The binder covers a patchwork of helices and loops on an RsiG-like domain-containing protein from Streptomycetaceae. This surface mixes leucine, isoleucine and methionine with charged side chains and a proline-rich loop.

The target sequence is: MGGVGPDAADLGPDDPAELRRLPLDRLRAIRAAAREEEADLSYLRRMLQGRIDILRAELTRRRDGEPPAPPRDAAPEEDDLVGRLSEILRDAPPRVRGSARHLTVRAPRARRYRELVPVVMASELTDLGAHDDAELADARARLVGYEQQLSGRRHAVQRVADAASSEIARRYREGEASVDDLLEGAAG

The starting design, a 66-residue minibinder with three helices, is: MEEFILQHFIDNGFTEEQIVELYYRVLFKYEDTARDGKDKKAEDFYFFAANLLLKVAPKFKELEDQ

The predicted pose of the binder on its target:
């Protein structure tokens, strides 16, 4: 999976001592970039986790002697398709509760994460009944690998965002003197 | 069905952003209904729609860039 590193050093430091030396506008830029990437990663992780769970449940059903799910082969009527898609677009966006605030789920904006959406929609996932146990197990293993990579990156990105946020909050809370900013800037 | 829905998007002035947003909303509805397992007809619709939009979105982007 290209473009997903195991740390977030490219976004900025997560060390308070290093962050204290940065100007406020750099801290805000770091925080904003980290929050944008965290949103992309959170969306993709949720999709991957859901599909991994679906594949695991299907493999469990097959192990317990249940027949494979039949293929999905009925296309909707054209008018029904248009009407239902129009209704979906008018609905309120889905929400994810993870803390004291609501998060609006949205499409990945970064190209590297947009390019992962087709991987999640791989053909093995589009019709479970058309695939044998080995194919589904292989698909699940690939998705687990992706999810693990994204989880590692997401943790690192969260640390950068949290650290930048903490330093910004500290400066506002303490009314930080511009002398401190000048001394850190001169030191490099 | 690909040609039908593509022409519908063109005729009704859809933007690529709207189509991508629609795709994500359909995916979340699919995941919710598949996890619940209680409404197979809805699940089948969302599955079909997600795959259709995945195929159509790149084609729409190509036409829009002309």
């Amino acid at each position: 999976m290209g473009g997903v590193g195991p740390d977030a050093a490219d976004l900025g430091p997560d060390d308070p001592a290093e962050l204290r030396r940065l100007p406020l506008d750099r801290l805000r830029a770091i925080r904003a970039a980290a929050r944008e990437e965290e949103a992309d990663l959170s969306y993709l992780r949720r999709m991957l986790q859901g599909r991994i769970d679906i594949l695991r449940a299907e493999l469990t059903r097959r192990r317990d002697g249940e027949p494979p799910a039949p293929p999905r082969d009925a296309a909707p009527e054209e008018d029904d398709l248009v009407g239902r898609l129009s209704e979906i677009l008018r609905d309120a966006p889905p929400r994810v509760r993870g803390s004291a605030r609501h998060l609006t789920v949205r499409a990945p904006r970064a190209r590297r994460y947009r390019e992962l959406v087709p991987v999640v929609m791989a053909s093995e996932l589009t019709d479970l009944g058309a695939h044998d146990d080995a194919e589904l197990a292989d698909a699940r293993a690939r998705l687990v690998g992706y999810e693990q990579q994204l989880s590692g990156r997401r943790h690192a990105v969260q640390r950068v965002a949290d650290a930048a946020s903490s330093e910004i909050a500290r400066r506002y809370r303490e009314g930080e003197a511009s002398v401190d900013d000048l001394l850190e800037g001169a030191a490099g | 069905m690909e040609e039908f829905i593509l022409q519908h998007f063109i005729d009704n002035g859809f933007t690529e952003e709207q189509i991508v947003e629609l795709y994500y909303r359909v995916l979340f509805k699919y995941e919710d209904t598949a996890r619940d397992g209680k409404d197979k007809k809805a699940e089948d619709f969302y599955f079909f729609a997600a795959n259709l939009l995945l195929k159509v979105a790149p084609k729409f982007k190509e036409l829009e860039d002309q």

All structures and binding outcomes here come from computation rather than experiment. Each candidate is built on the template, meaning the best design so far. Residues belong to the binder unless marked as the target's.

The first candidate carries F47Y in helix 3, where the phenylalanine rests against target R72. According to the prediction, this substitution makes the binder far better at holding the target. The tyrosine lies against target I54, R61 and A69 and forms a hydrogen bond with target E58. Its hydroxyl probably anchors the ring by giving it a polar partner beside a nonpolar patch. This candidate becomes the template.

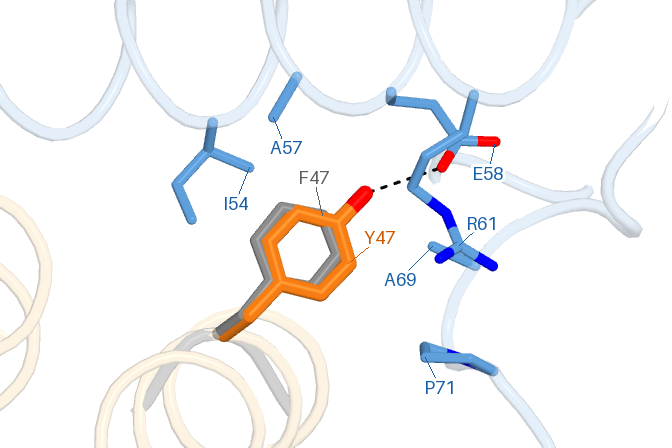
F47Y, with the old binder laid onto the new pose, showing the old side chain in gray, the new one in orange and target residues including I54, E58, R61 and A69 in blue. In every panel, a dashed line is a polar contact in that particular model; the discussion ignores those that don't recur across predictions.

The next candidate pairs E21D with R25M in helix 2. E21 touches target L89, while R25 lies against target I88 and L89 and hydrogen-bonds to their backbone. Modeling suggests that the binder loses a great deal of affinity, and the template stays. No reliable pose emerges. Methionine cannot donate arginine's hydrogen bonds, which is a plausible cause, but the two substitutions are not separated.

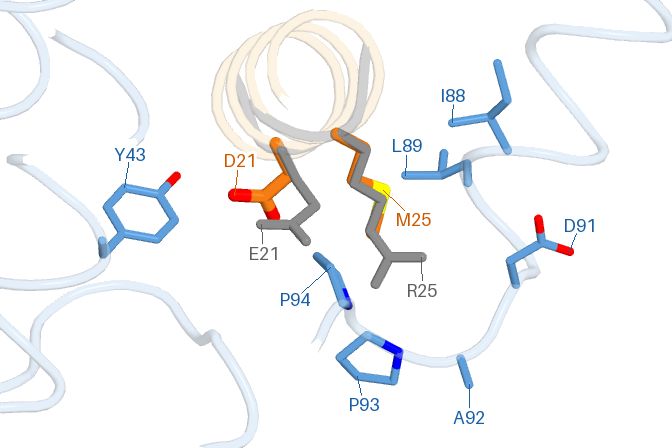
E21D and R25M, laid onto the earlier design's pose, near target I88, L89 and D91.

Y23F removes the hydroxyl from a helix 2 tyrosine that contacts target M47 and M121. The predicted effect is a far looser hold, so Y23 remains. The binder shifts, F23 meets target L85, and F4 loses target E78 and V82. The hydroxyl may help set the pose, although the tyrosine's contacts do not show how.

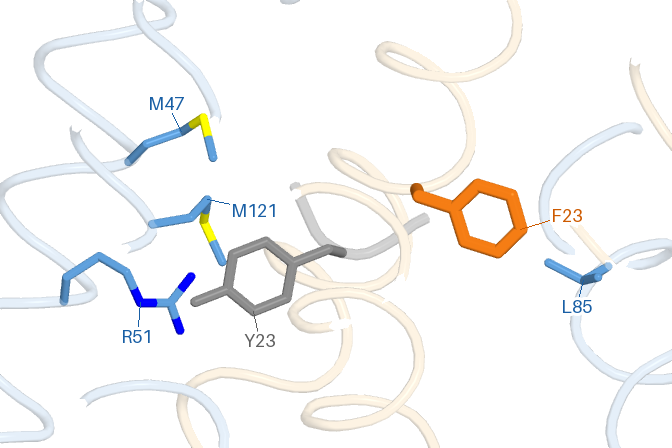
Y23F with target M47, R51, L85 and M121.

E31Q and L54F are tried together. In helix 2, E31 forms a salt bridge with target R46 and sits near the like charge of target D53. In helix 3, L54 touches target M121, L125 and T126. By the prediction, the pair leaves the binder no better or worse at holding the target, and it is not adopted. Q31 hydrogen-bonds to target R46 and touches target G50, while F54 exchanges target L125 for target R51. Both substitutions could be neutral, or their effects could cancel.

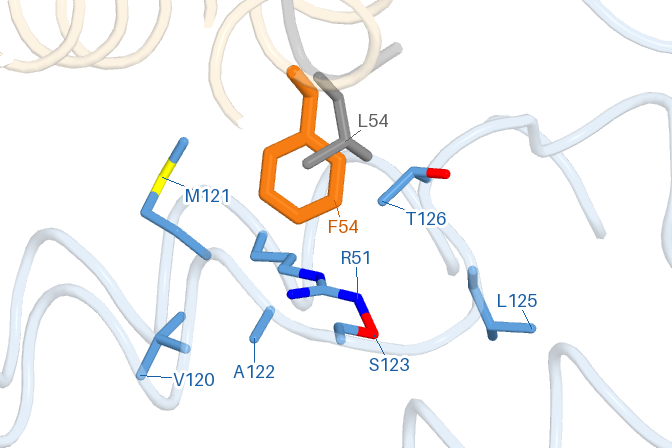
L54F in the paired candidate, with target R51, M121, L125 and T126.

L54F is then made alone, replacing the same leucine beside target M121, L125 and T126. Modeling indicates that the binder loses affinity, so leucine stays. The phenylalanine keeps target M121 and T126 but not L125, and V20 and Y23 lose contacts with the target's methionines. The larger, rigid ring probably fits this patch less well.

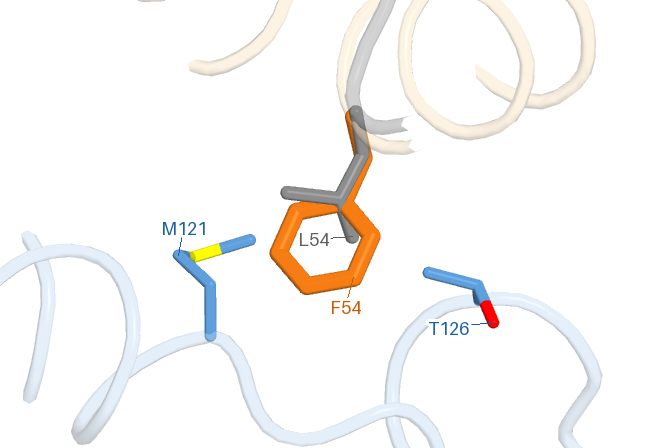
L54F alone, with the old binder laid onto the new pose, beside target M121 and T126.

Y23H puts a smaller, polar ring in place of the tyrosine that meets target M47 and M121. The computed hold is far looser, and the candidate is set aside. Histidine retains only target M121, and elsewhere Y47 loses its hydrogen bond to target E58. Since neither phenylalanine nor histidine serves, this position seems to need tyrosine's combination of reach and a polar tip.

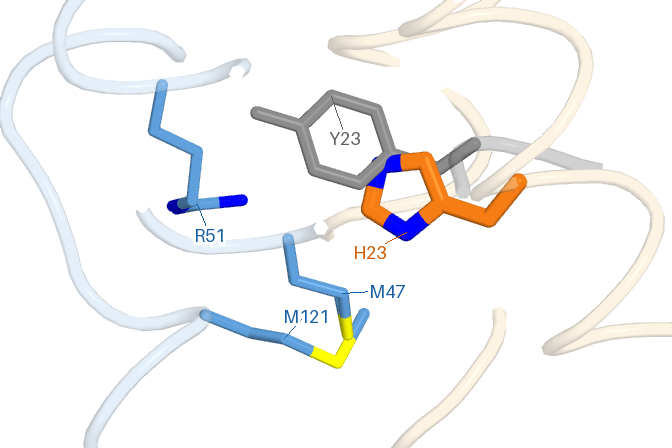
Y23H with target M47, R51 and M121.

D32A trims a helix 2 aspartate that has no persistent contact with the target. The prediction makes the binder neither better nor worse at holding on, and the template is unchanged. Alanine finds no partner either, which suggests that this side chain contributes little here.

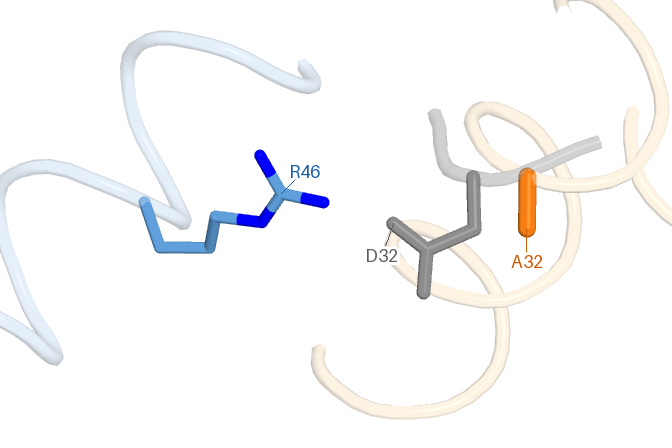
D32A near target R46.

E31Q is now made alone, neutralizing the glutamate that pairs with target R46 close to target D53. In the model, the binder gains affinity. Glutamine hydrogen-bonds to both the side chain and the backbone of target R46 and rests against target G50. It likely preserves a polar link while removing the repulsion from target D53. This also suggests that L54F masked the benefit in the earlier pair. E31Q joins F47Y in the template.

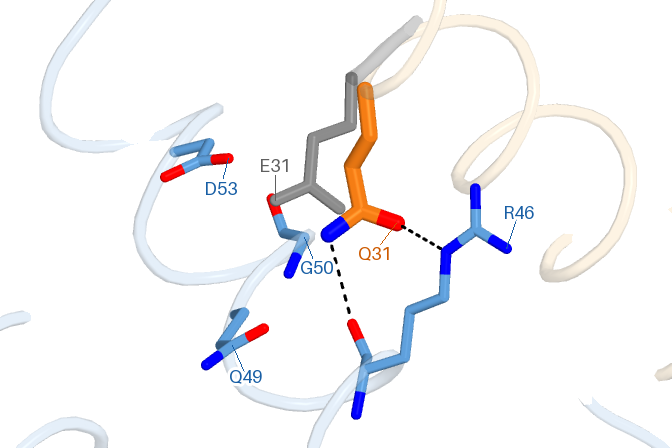
E31Q with target R46, Q49, G50 and D53.

In helix 1, I5L moves the branch point of a side chain that touches target L81 and L85. The expected hold is neither tighter nor looser, so isoleucine is kept. Leucine reaches only target L85, but a similar nonpolar group apparently suffices.

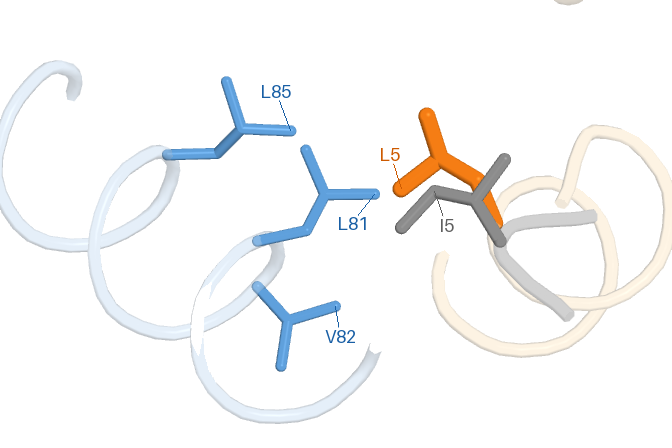
I5L with target L81, V82 and L85.

Another candidate combines Y47K and N51F in helix 3. Y47 sits among target I54, R61 and A69 and bonds to target E58, while N51 touches target L128. According to the prediction, the binder becomes worse at holding the target, and neither substitution is retained. K47 contacts only target A57, forming no salt bridge with target E58, while F51 meets target I54 and L128. Losing the anchored ring is a likely cost, though F51 may share the blame.

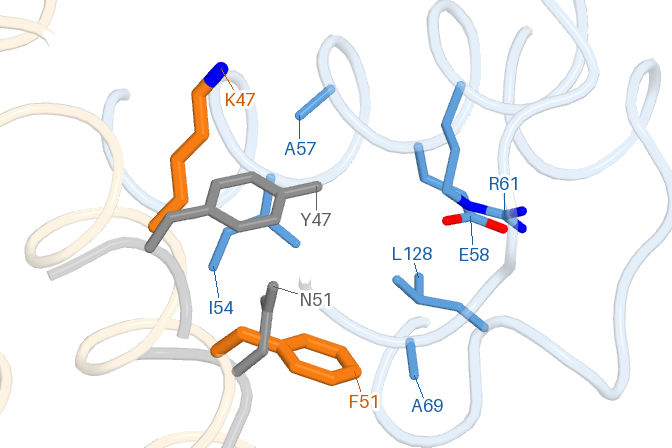
Y47K and N51F with target I54, A57, E58, R61, A69 and L128.

Y46V and F48Y alter the rings on either side of Y47. Y46 leans on target I88, and F48 on target loop residues P70, A75 and P76. Modeling suggests a loss of affinity, so the template stands. Y48 keeps the loop contacts, but V46 has no lasting contact with the target. The shortened side chain is therefore the likelier cause, although it is not tested alone.

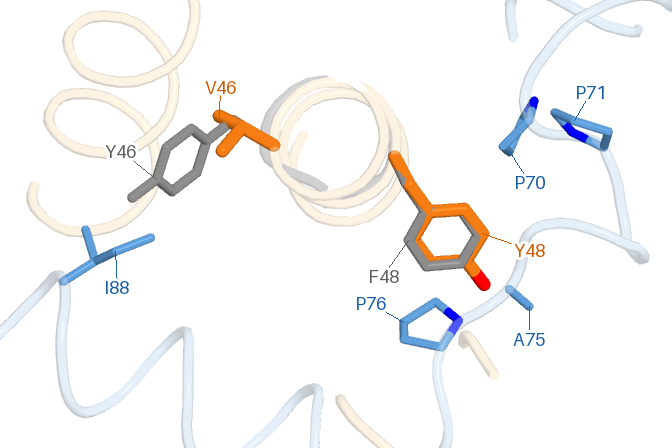
Y46V and F48Y with target P70, A75, P76 and I88.

Q31N shortens the amide side chain that bonds to target R46 and touches target G50. The predicted hold is looser, and glutamine stays. Asparagine hydrogen-bonds to target D53 instead. Neutrality alone thus seems insufficient, and glutamine's extra methylene probably supplies the reach to target R46.

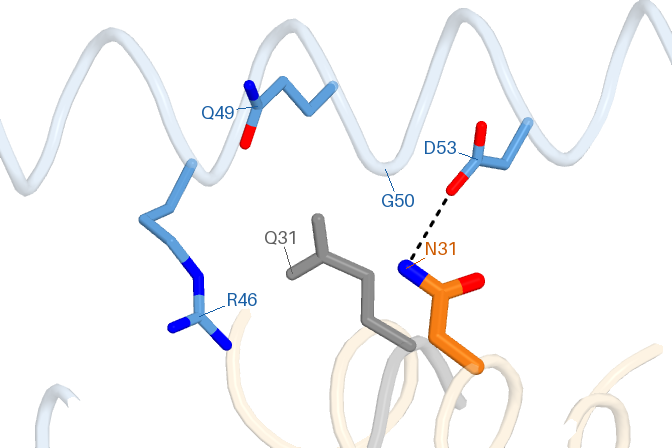
Q31N with target R46, Q49, G50 and D53.

L52E introduces a charge in helix 3, where leucine touches target L81. The binder is predicted to hold the target about as well as before, and the substitution is not carried forward. Glutamate makes no stable contact, so the leucine's contribution appears dispensable.

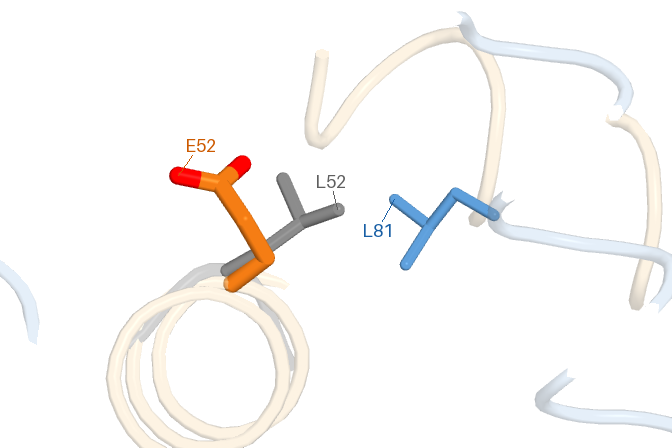
L52E near target L81.

F14L changes a residue in the loop after helix 1 that rests on target L89. In the model, the binder retains its affinity, and the template keeps F14. Leucine meets the same target residue, suggesting that this contact does not require an aromatic ring.

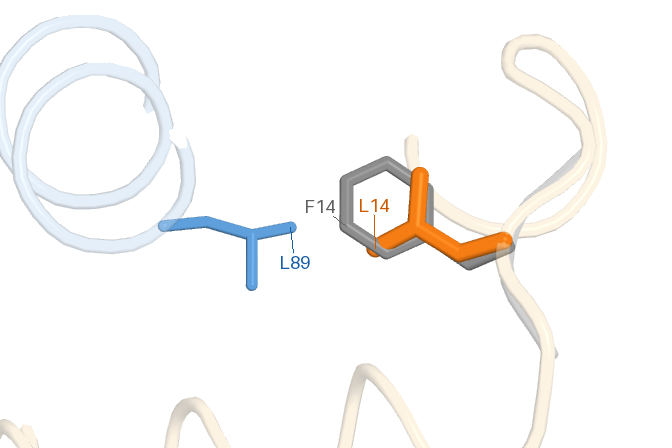
F14L beside target L89.

F48Y is next paired with P58V, also in helix 3. F48 lies against target P70, A75 and P76, whereas P58 has no regular partner. The computed hold is tighter, and both substitutions enter the template. Y48 touches target P70 and P76, V58 reaches target T126, and Y23 and Y24 gain hydrogen bonds to target E124. Replacing proline restores a backbone NH and might let the helix settle against the target, but this candidate alone cannot assign the credit.

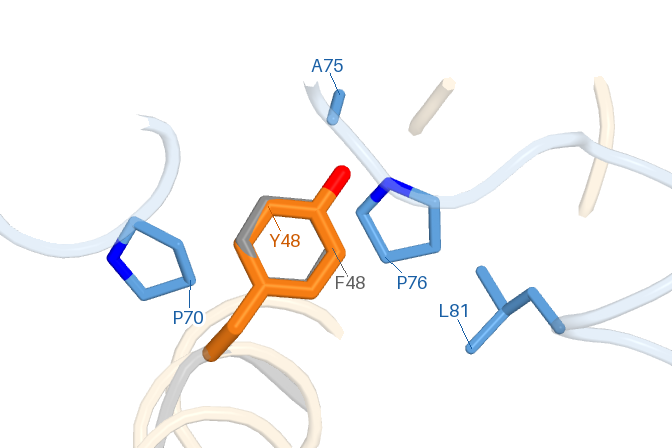
F48Y with target P70, A75, P76 and L81.

Y48F takes the hydroxyl back off the ring that contacts target P70 and P76, leaving V58 in place. According to the prediction, the binder is no better or worse at holding the target, so the template keeps Y48. Phenylalanine still touches target P76. The hydroxyl appears unimportant, which points to P58V as the source of the preceding gain.

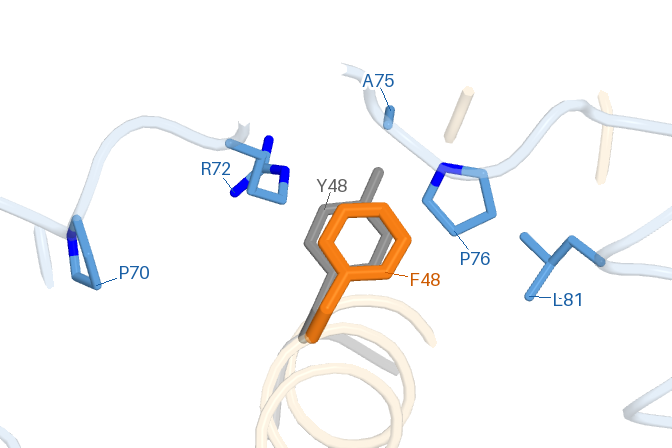
Y48F with target P70, R72, A75, P76 and L81.

The best design overall carries E31Q, F47Y, F48Y and P58V. It has a confidently modeled interface and is predicted to bind far better than the starting design.

Its sequence is: MEEFILQHFIDNGFTEEQIVELYYRVLFKYQDTARDGKDKKAEDFYYYAANLLLKVAVKFKELEDQ

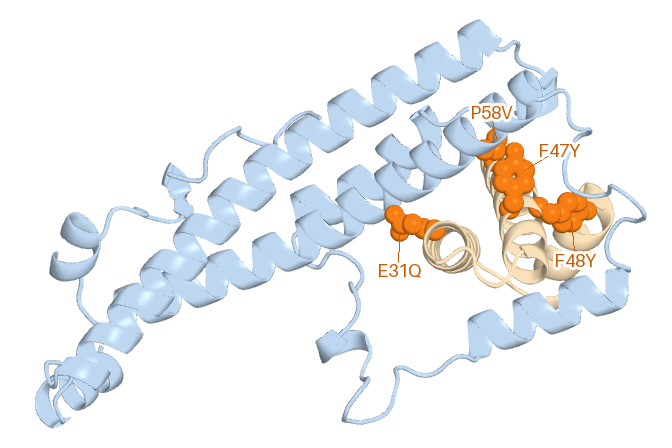
The final complex, with the target in pale blue, the binder in pale orange and the side chains of Q31, Y47, Y48 and V58 as orange spheres.

Against this target, the predictions favor a binder whose second and third helices combine nonpolar packing with well-placed hydrogen bonds. They prefer tyrosine at 47, reaching target E58, and tyrosine at 23, which bonds to target E124 in the final model. Position 31 does best with glutamine, neutral beside target D53 yet long enough to engage target R46. Leucine at 54 and valine at 58 suit the patch around target M121 and T126. Arginine at 25, bonded to the backbone of target I88 and L89, and a large side chain at 46 also look worth keeping, although that evidence comes from paired substitutions. Positions 5, 14, 32, 48 and 52 tolerate the alternatives tried. The predictions argue against phenylalanine or histidine at 23, an acid or a shorter amide at 31, phenylalanine at 54 and, less certainly, lysine at 47 and proline at 58.